# A nanobody against a Caballeronia DNA ligase

The target is a DNA ligase from an unclassified Caballeronia.

Target sequence: MLLSLEAADLMHGIPAPGPFSREGWIFEVKYDGYRALVRKVGSSVDLISRNGKSLNEHFPEVVAAVADIPGSFSWDAELTVDDGTGRTSLERLQRRTRSRHPLSLHAAATEDPARIYVFDMLAWGHHDMRRMRLFDRKAMLRESFADTMVIVYVDGIEEQGELAFERAARFNLEGVMAKRLKAPYSAGYTRDWLNVKNPNYGRATAPINWRPASAENENEASGTLPARLNRRSLP

Starting nanobody, numbered sequentially rather than by an antibody scheme: EVKLVESGGGLVQPGGSLRLSCAASGSGADISIMGWYRQTPGKQRDLVADIFKSGITLYGDSVKGRFTISRDNTKNTVYLQMNSLKPEDTAVYYCYGLNRGRGRYWGQGTQVTVSS

Here is the predicted structure of the unmutated complex.
């Protein structure tokens, strides 16, 4: 029997007092968009919002991209629309969900193409991965697909959370999520995920100072943000 | 143009053991996930075991504890050690590999028969 995950099964972080660095933790850029549970069974794809609503109708390009990934799986991801500077734009994302006519949906997908940033895998085939350590779940996720223009693996920095936060703050990003590498995936709020918010993050008033991903971030396939971090601890 | 070549099948008595091997060769033989499926006549292929390049393993429920999958990344070879074999394990065993950028590849299969 295939595992049937629902929005209520999603894990949520709690606030951290501030940036920190610690062995046994990984630090990932937080993308500003809609949380999405991505389920694929054979060729059938479901994009499920945090509230349990289907997103399929509004994001056909994402559905198509996921359908092309081999296998059956369930991913935990953030759905975004990036602006012309490579920053995520909640406003452009919200425009996508306001479009209701078929012609408007096609035009919106062309004007504001969406992307998913995938940071966890909860199921592979019929295997429930939630009891496995985060370290192992991310390793399996990384091995299961190659990045595309639409689907991007979220890497992180092990241990060096203050460095990760400094980079996120420099580019006026939402913050970082600190995650305990040995933790299982558990539904609801957990101390194993700590949200380290950037206090200066602003959508309307902050200056745009982000730079596109560059050669300094090595050979990233999608290259959207410089905070695409190394998979393991830095030397 | 990855080629998967299985070996090690055969006839064995119940309670016995066999070791299957599958070598990957050819251009693009960097295979992230390797594994074994099995098929009995009239049924679909069932997962036996997966092994990731990192060494993480997954097993089908009916073989857990009896079968062990392992992999030698320098040889692009996956092995399946099958212990405590039962008549229900009789099947054609297929090696497979997943190249995350190119899709899945299958071997031709090797027969395993468990009979007294």
């Amino acid at each position: 029997m295939l595992l049937s995950l629902e929005a209520a099964d999603l894990m949520h972080g709690i606030p951290a007092p501030g940036p920190f660095s610690r062995e046994g933790w990984i630090f990932e850029v937080k993308y500003d968009g809609y949380r999405a549970l991505v389920r694929k069974v054979g060729s059938s794809v479901d994009l499920i919002s945090r509230n349990g609503k289907s997103l399929n109708e509004h994001f056909p390009e994402v559905v198509a991209a996921v359908a092309d990934i081999p296998g059956s799986f369930s991913w935990d991801a953030e759905l975004t629309v990036d602006d012309g500077t490579g920053r995520t734009s909640l406003e452009r994302l919200q425009r996508r969900t306001r479009s209701r006519h078929p012609l408007s949906l096609h035009a919106a997908a062309t004007e504001d193409p969406a992307r998913i940033y995938v940071f966890d895998m909860l199921a592979w085939g019929h295997h429930d991965m939630r009891r496995m350590r985060l370290f192992d779940r991310k390793a399996m996720l990384r091995e299961s697909f190659a990045d595309t223009m639409v689907i991007v693996y979220v890497d992180g920095i092990e241990e060096q959370g203050e460095l990760a936060f400094e980079r996120a703050a420099r580019f006026n990003l939402e913050g970082v999520m600190a995650k305990r590498l040995k933790a299982p995936y558990s539904a609801g709020y957990t101390r194993d995920w700590l949200n380290v918010k950037n206090p200066n993050y602003g959508r309307a008033t902050a200056p745009i100072n982000w730079r596109p991903a560059s050669a300094e971030n090595e050979n990233e396939a999608s290259g959207t943000l410089p905070a695409r971090l190394n998979r393991r601890s830095l030397p | 143009e990855v080629k998967l070549v299985e070996s090690g099948g055969g006839l064995v008595q119940p309670g016995g053991s066999l070791r299957l091997s599958c070598a990957a060769s050819g251009s693009g033989a960097d295979i992230s996930i390797m594994g074994w499926y099995r098929q009995t006549p009239g049924k679909q292929r069932d997962l036996v075991a997966d092994i990731f390049k990192s060494g993480i393993t997954l097993y089908g429920d009916s073989v857990k504890g009896r079968f062990t999958i392992s992999r030698d990344n320098t040889k692009n070879t996956v092995y399946l050690q099958m212990n405590s074999l039962k008549p229900e394990d009789t099947a054609v065993y297929y090696c497979y590999g997943l190249n995350r950028g190119r899709g899945r590849y299958w071997g031709q299969g090797t027969q395993v028969t468990v009979s007294s």

All structures and outcomes described here are model predictions, untested by experiment.

## CDR2 and the surface around target Trp124 and Met140

The first round makes the substitutions D50N/F52Y. As long as it carries this pair, the nanobody is predicted to fall far short of the starting design, which remains the parent sequence. In the parent, binder Phe52 lies against target Trp124, Met140 and Glu143, while binder Asp50 only grazes Trp124. The variant cannot be placed on the target with confidence. An added hydroxyl may be hard to accommodate on this largely nonpolar patch, but the loss of the charge at position 50 could also be responsible.

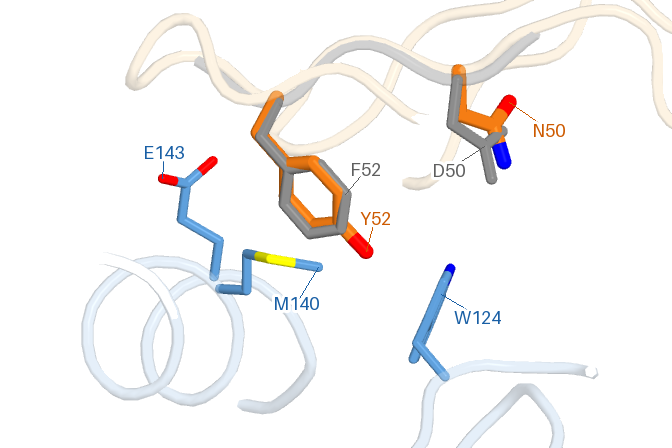
D50N/F52Y laid onto the parent's pose, with old side chains in gray, new ones in orange, and target Trp124, Met140 and Glu143 in blue. Throughout, dashed lines are the polar contacts of just the one model drawn; the text goes by what most predictions agree on, which may be fewer bonds.

The next round tries F52W/K53R, and modelling places it about level with the parent sequence. Binder Trp52 keeps the partners of the phenylalanine and also reaches target Ser144, while binder Ile56 picks up target Met132. Binder residue 53 hydrogen-bonds to target Glu143 through its backbone, which arginine supplies just as lysine does. A larger aromatic ring seems to fit at 52, but the added contacts bring no evident advantage, and the pair is not kept.

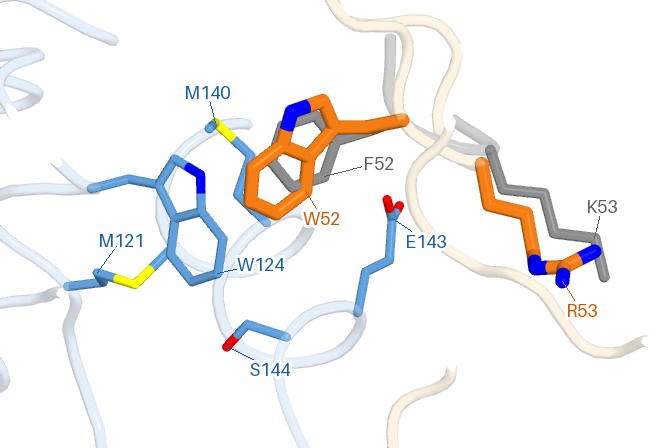
F52W/K53R beside target Met121, Trp124, Met140, Glu143 and Ser144.

S32L/F52L: a far worse binder, by prediction. In the parent, Ser32 of CDR1 rests on target Glu143 and hydrogen-bonds to its backbone. A leucine side chain cannot make that bond, and leucine at 52 lacks the flat ring that meets target Trp124 and Met140. No reliable pose emerges, so either loss, or both, may account for the result.

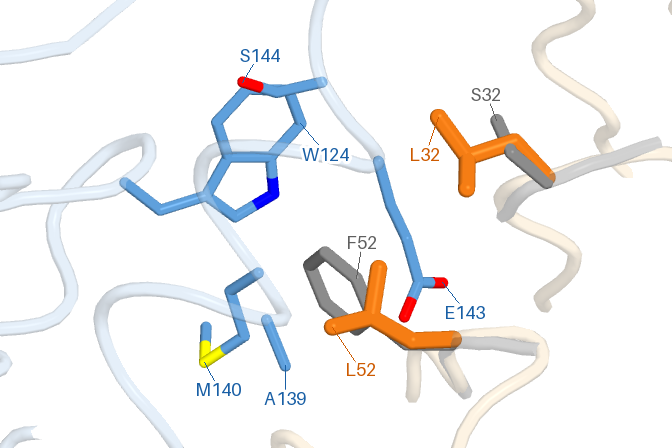
S32L/F52L laid onto the parent's pose, near target Trp124, Met140, Glu143 and Ser144.

For I56F, predicted binding deteriorates sharply relative to the parent sequence. Binder Ile56 sits against Asp136 and Met140, a turn apart on a target helix, whereas the phenylalanine variant has no dependable placement. Both side chains are hydrophobic, so the likely difficulty is shape: a rigid ring may not fit where a compact, branched group does.

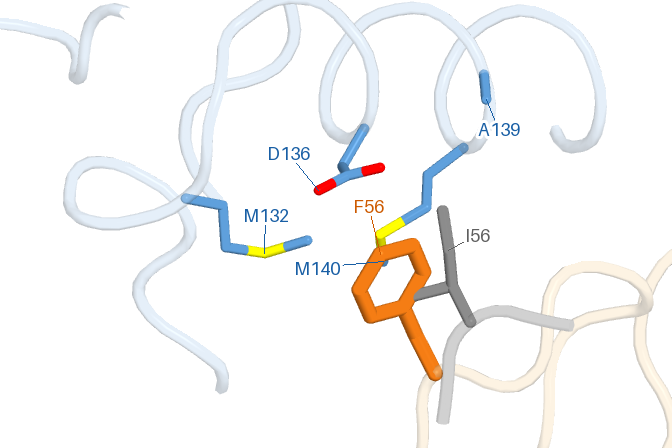
I56F with target Met132, Asp136, Ala139 and Met140.

With L58Y included, the nanobody is expected to underperform the parent sequence by a wide margin. Binder Leu58 nestles among target Trp124, His127 and Met140. Tyrosine is longer and ends in a polar group, and the model finds no convincing complex for it. This site, too, may have little room for a ring.

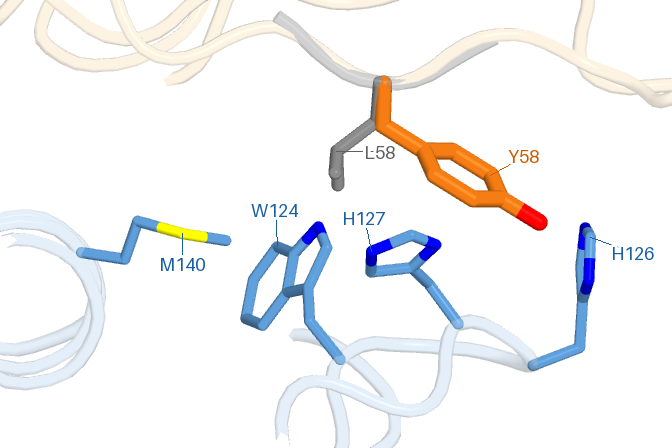
L58Y laid onto the parent's pose, among target Trp124, His126, His127 and Met140.

## CDR1 behind the contact surface

Assessed against the target, M34W is predicted to rank above the parent sequence, and it is carried forward. Neither methionine nor tryptophan at binder position 34 makes a steady contact with the target, so the contacts do not explain the gain. The larger side chain might support the binding loops from within the nanobody, but that is conjecture.

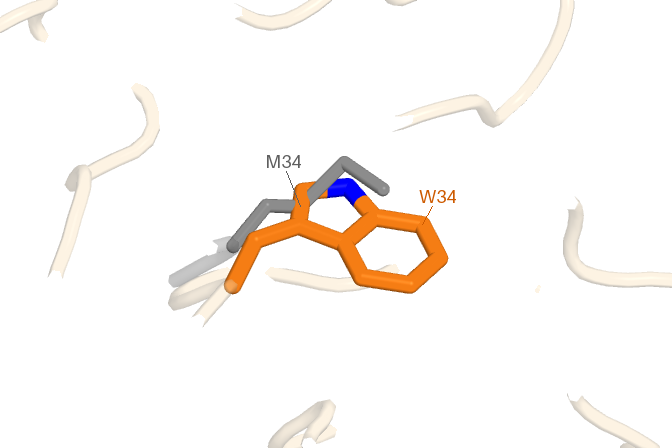
M34W, with no target residue close enough to be drawn.

## CDR2 positions 52 and 58

F52K: a much weaker predicted binder than the new parent sequence. The phenylalanine's contacts with target Trp124, Met140 and Glu143 give way to an uncertain pose. Lysine could in principle pair with Glu143, but its thin, charged chain is probably a poor cover for the tryptophan and methionine. Because this substitution comes alone, it shows that position 52 matters in its own right.

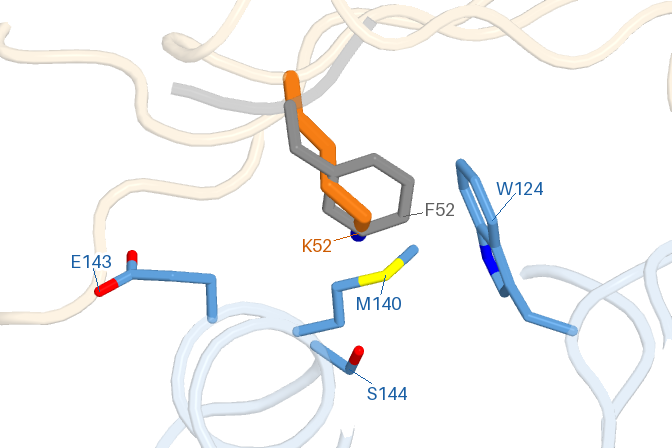
F52K facing target Trp124, Met140, Glu143 and Ser144.

In the round with L58Q, computed binding falls steeply from that of the parent sequence. The nanobody shifts, and Gln58 leaves the leucine's site to hydrogen-bond with the backbone of target Ser72 and lie against target Gly125. Binder Phe52, Ile56 and Tyr96 gain contacts with target Ser144, His127 and Pro70, respectively. However, the hydrogen bonds to target Glu143 from the backbone of binder Lys53 and from both the backbone and side chain of binder Ser54 are lost. The new contacts apparently cannot repay the loss of this carboxylate grip and of the leucine's nonpolar packing.

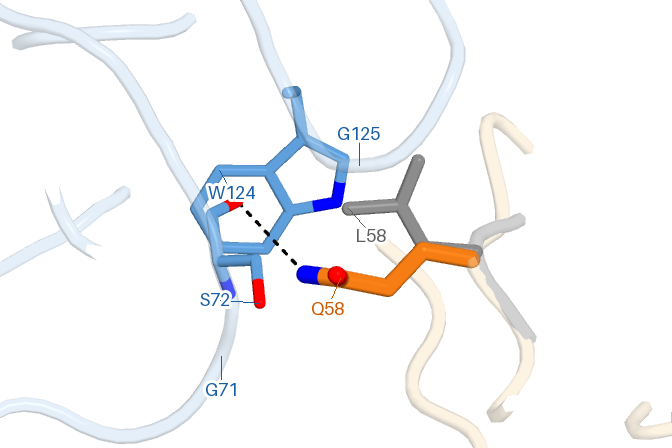
L58Q, with the parent laid onto the variant's pose, near target Gly71, Ser72, Trp124 and Gly125.

## CDR3 and the loops at target Pro70 and Ala146

As long as G103I is present, the nanobody is predicted to trail far behind the parent sequence. Binder residue 103 only brushes target Pro70, whether it is glycine or isoleucine, yet the overall pose moves. The local contact does not explain this. Glycine allows backbone conformations that a β-branched residue resists, so the substitution may reshape CDR3.

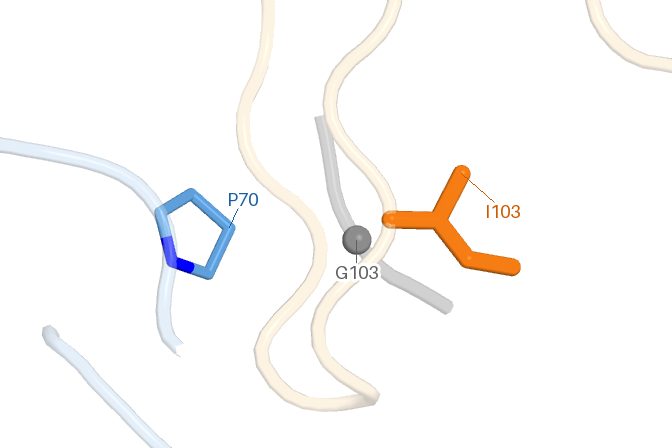
G103I next to target Pro70.

Modelling of L58I/G101R places it above the parent sequence, and both substitutions are kept. In CDR3, Gly101 scarcely reaches target Ala146, whereas Arg101 settles against it. In CDR2, Ile58 retains target His127 and Met140, although the leucine's contact with target Trp124 is absent from this model. Unlike tyrosine or glutamine, isoleucine preserves both the size and the nonpolar character of leucine. Neither substitution is tried alone, so the credit belongs to the pair.

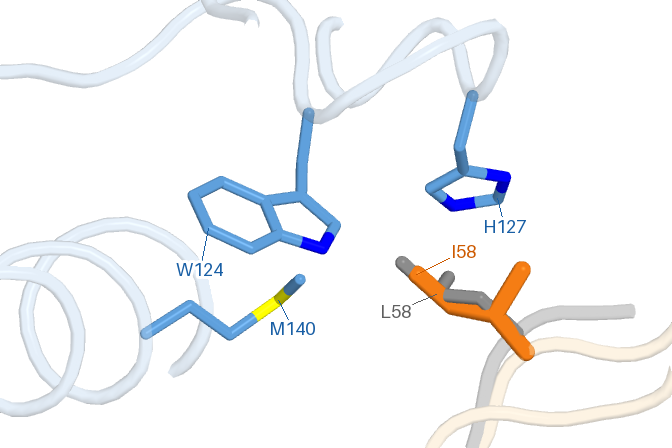
L58I with target Trp124, His127 and Met140.

R104D: a better binder in prediction, and the next parent sequence. Binder residue 104 lies against target Pro70 before and after the charge reversal, and no salt bridge appears. Elsewhere in CDR3, Leu98 recovers a contact with target Trp124 that the starting design had but that has since lapsed. The shorter, acidic side chain may help the loop seat itself, perhaps by easing repulsion near binder Arg100 and Arg101.

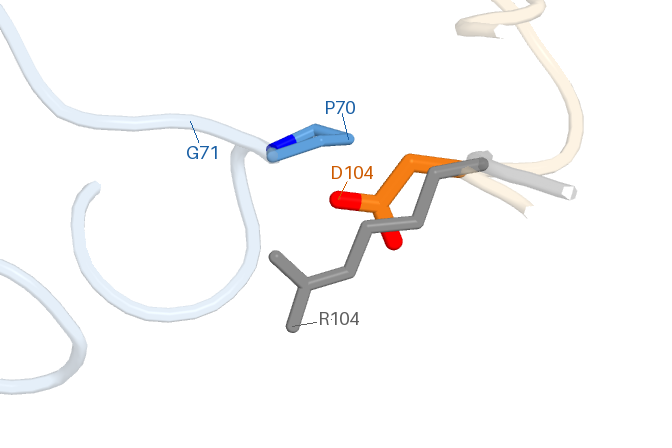
R104D beside target Pro70 and Gly71.

## The rim around target Glu143

For K53L, predicted binding persists essentially unchanged from the parent sequence, and lysine stays. Binder Leu53 keeps the backbone hydrogen bond to target Glu143 and adds some packing against that residue. Together with the earlier arginine variant, this suggests that position 53 works mainly through its backbone and needs no positive charge, even beside a glutamate.

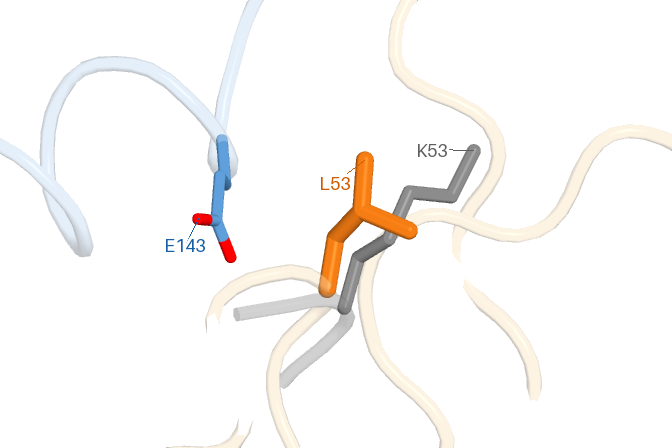
K53L and target Glu143.

With S32N included, the nanobody is expected to track the parent sequence closely, and the substitution is not adopted. Binder Asn32 still touches target Glu143 but loses the serine's hydrogen bond to its backbone. Meanwhile, binder Arg100 gains a main-chain hydrogen bond with the backbone of target Ala146. The two changes may offset each other, or the serine's bond may simply contribute little.

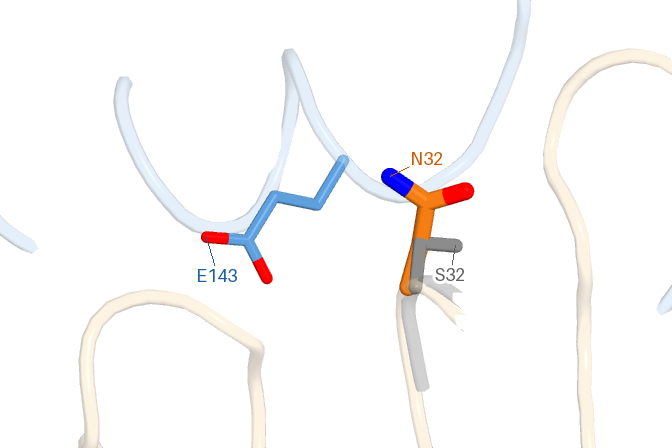
S32N alongside target Glu143.

## The flanks of target Trp124 and the helix at Asp136

Evaluation of I58L/D104N puts its predicted binding far below that of the parent sequence. Binder Leu58 meets target Trp124, His127 and Met140, all of which Ile58 also reaches in the current parent. Binder Asn104 rests on target Pro70, as the aspartate does. The visible loss is the contact between binder Leu98 and target Trp124, the same one that returns with R104D. This is consistent with a role for the negative charge at 104 in positioning CDR3, but the simultaneous reversion at 58 prevents assigning the loss to either substitution.

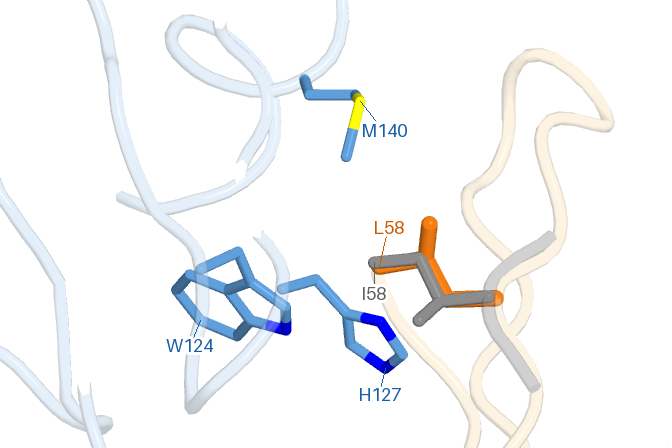
I58L among target Trp124, His127 and Met140.

I56K: a worse predicted binder, so the parent sequence stands. Binder Lys56 keeps the isoleucine's contacts with target Asp136 and Met140 and adds a salt bridge to Asp136. A surface ion pair often gains little, because both charges must shed water to form it, and a flexible lysine probably covers the methionine less well. The penalty is milder than that of phenylalanine, but both results point toward a compact aliphatic residue here.

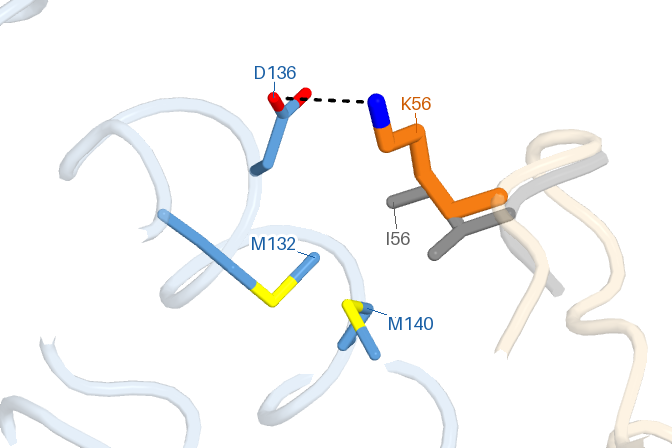
I56K near target Met132, Asp136 and Met140.

## The interface as a whole

The best design carries M34W/L58I/G101R/R104D. It is predicted to bind far better than the starting nanobody, and its interface is modelled with confidence.

Final sequence: EVKLVESGGGLVQPGGSLRLSCAASGSGADISIWGWYRQTPGKQRDLVADIFKSGITIYGDSVKGRFTISRDNTKNTVYLQMNSLKPEDTAVYYCYGLNRRRGDYWGQGTQVTVSS

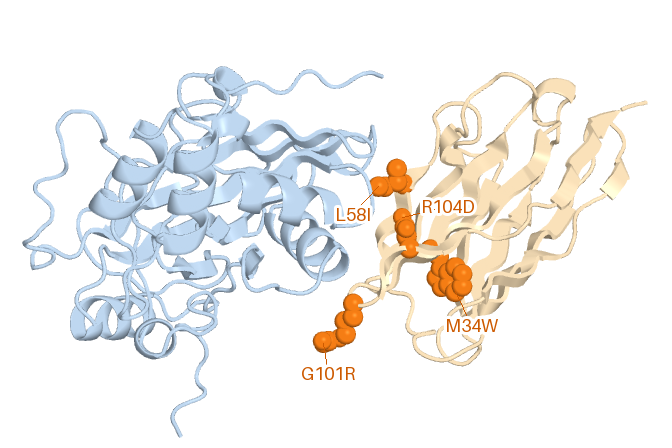
The final complex, with the target in pale blue, the binder in pale orange, and the side chains of M34W/L58I/G101R/R104D as orange spheres.

The predictions favor a binder that covers target Trp124 and Met140 with closely fitting nonpolar side chains. That means an aromatic ring at binder position 52, where phenylalanine serves and tryptophan appears tolerated, and compact aliphatic residues at 56 and 58, both isoleucine in the best design. Binder Ile33 and Leu98 also lie against Trp124, and binder Asp50 hydrogen-bonds to it in the final model.

Beside this patch, target Glu143 is held by hydrogen bonds from binder Ser32, Ser54 and the backbone of residue 53. The side chain at 53 can vary, and asparagine is acceptable at 32. Binder Arg100 extends the network to the backbones of target Arg142 and Phe145. The predictions also favor binder Trp34, Gly103 and Asp104, probably for indirect effects on the loops, and Arg101 in combination with Ile58.

They disfavor lysine at 52 or 56, phenylalanine at 56, tyrosine or glutamine at 58, and isoleucine at 103, as well as the pairs D50N/F52Y, S32L/F52L and I58L/D104N. On this surface, exchanging a well-fitted hydrophobic side chain for one that offers a new hydrogen bond or salt bridge is predicted to cost more than it gains.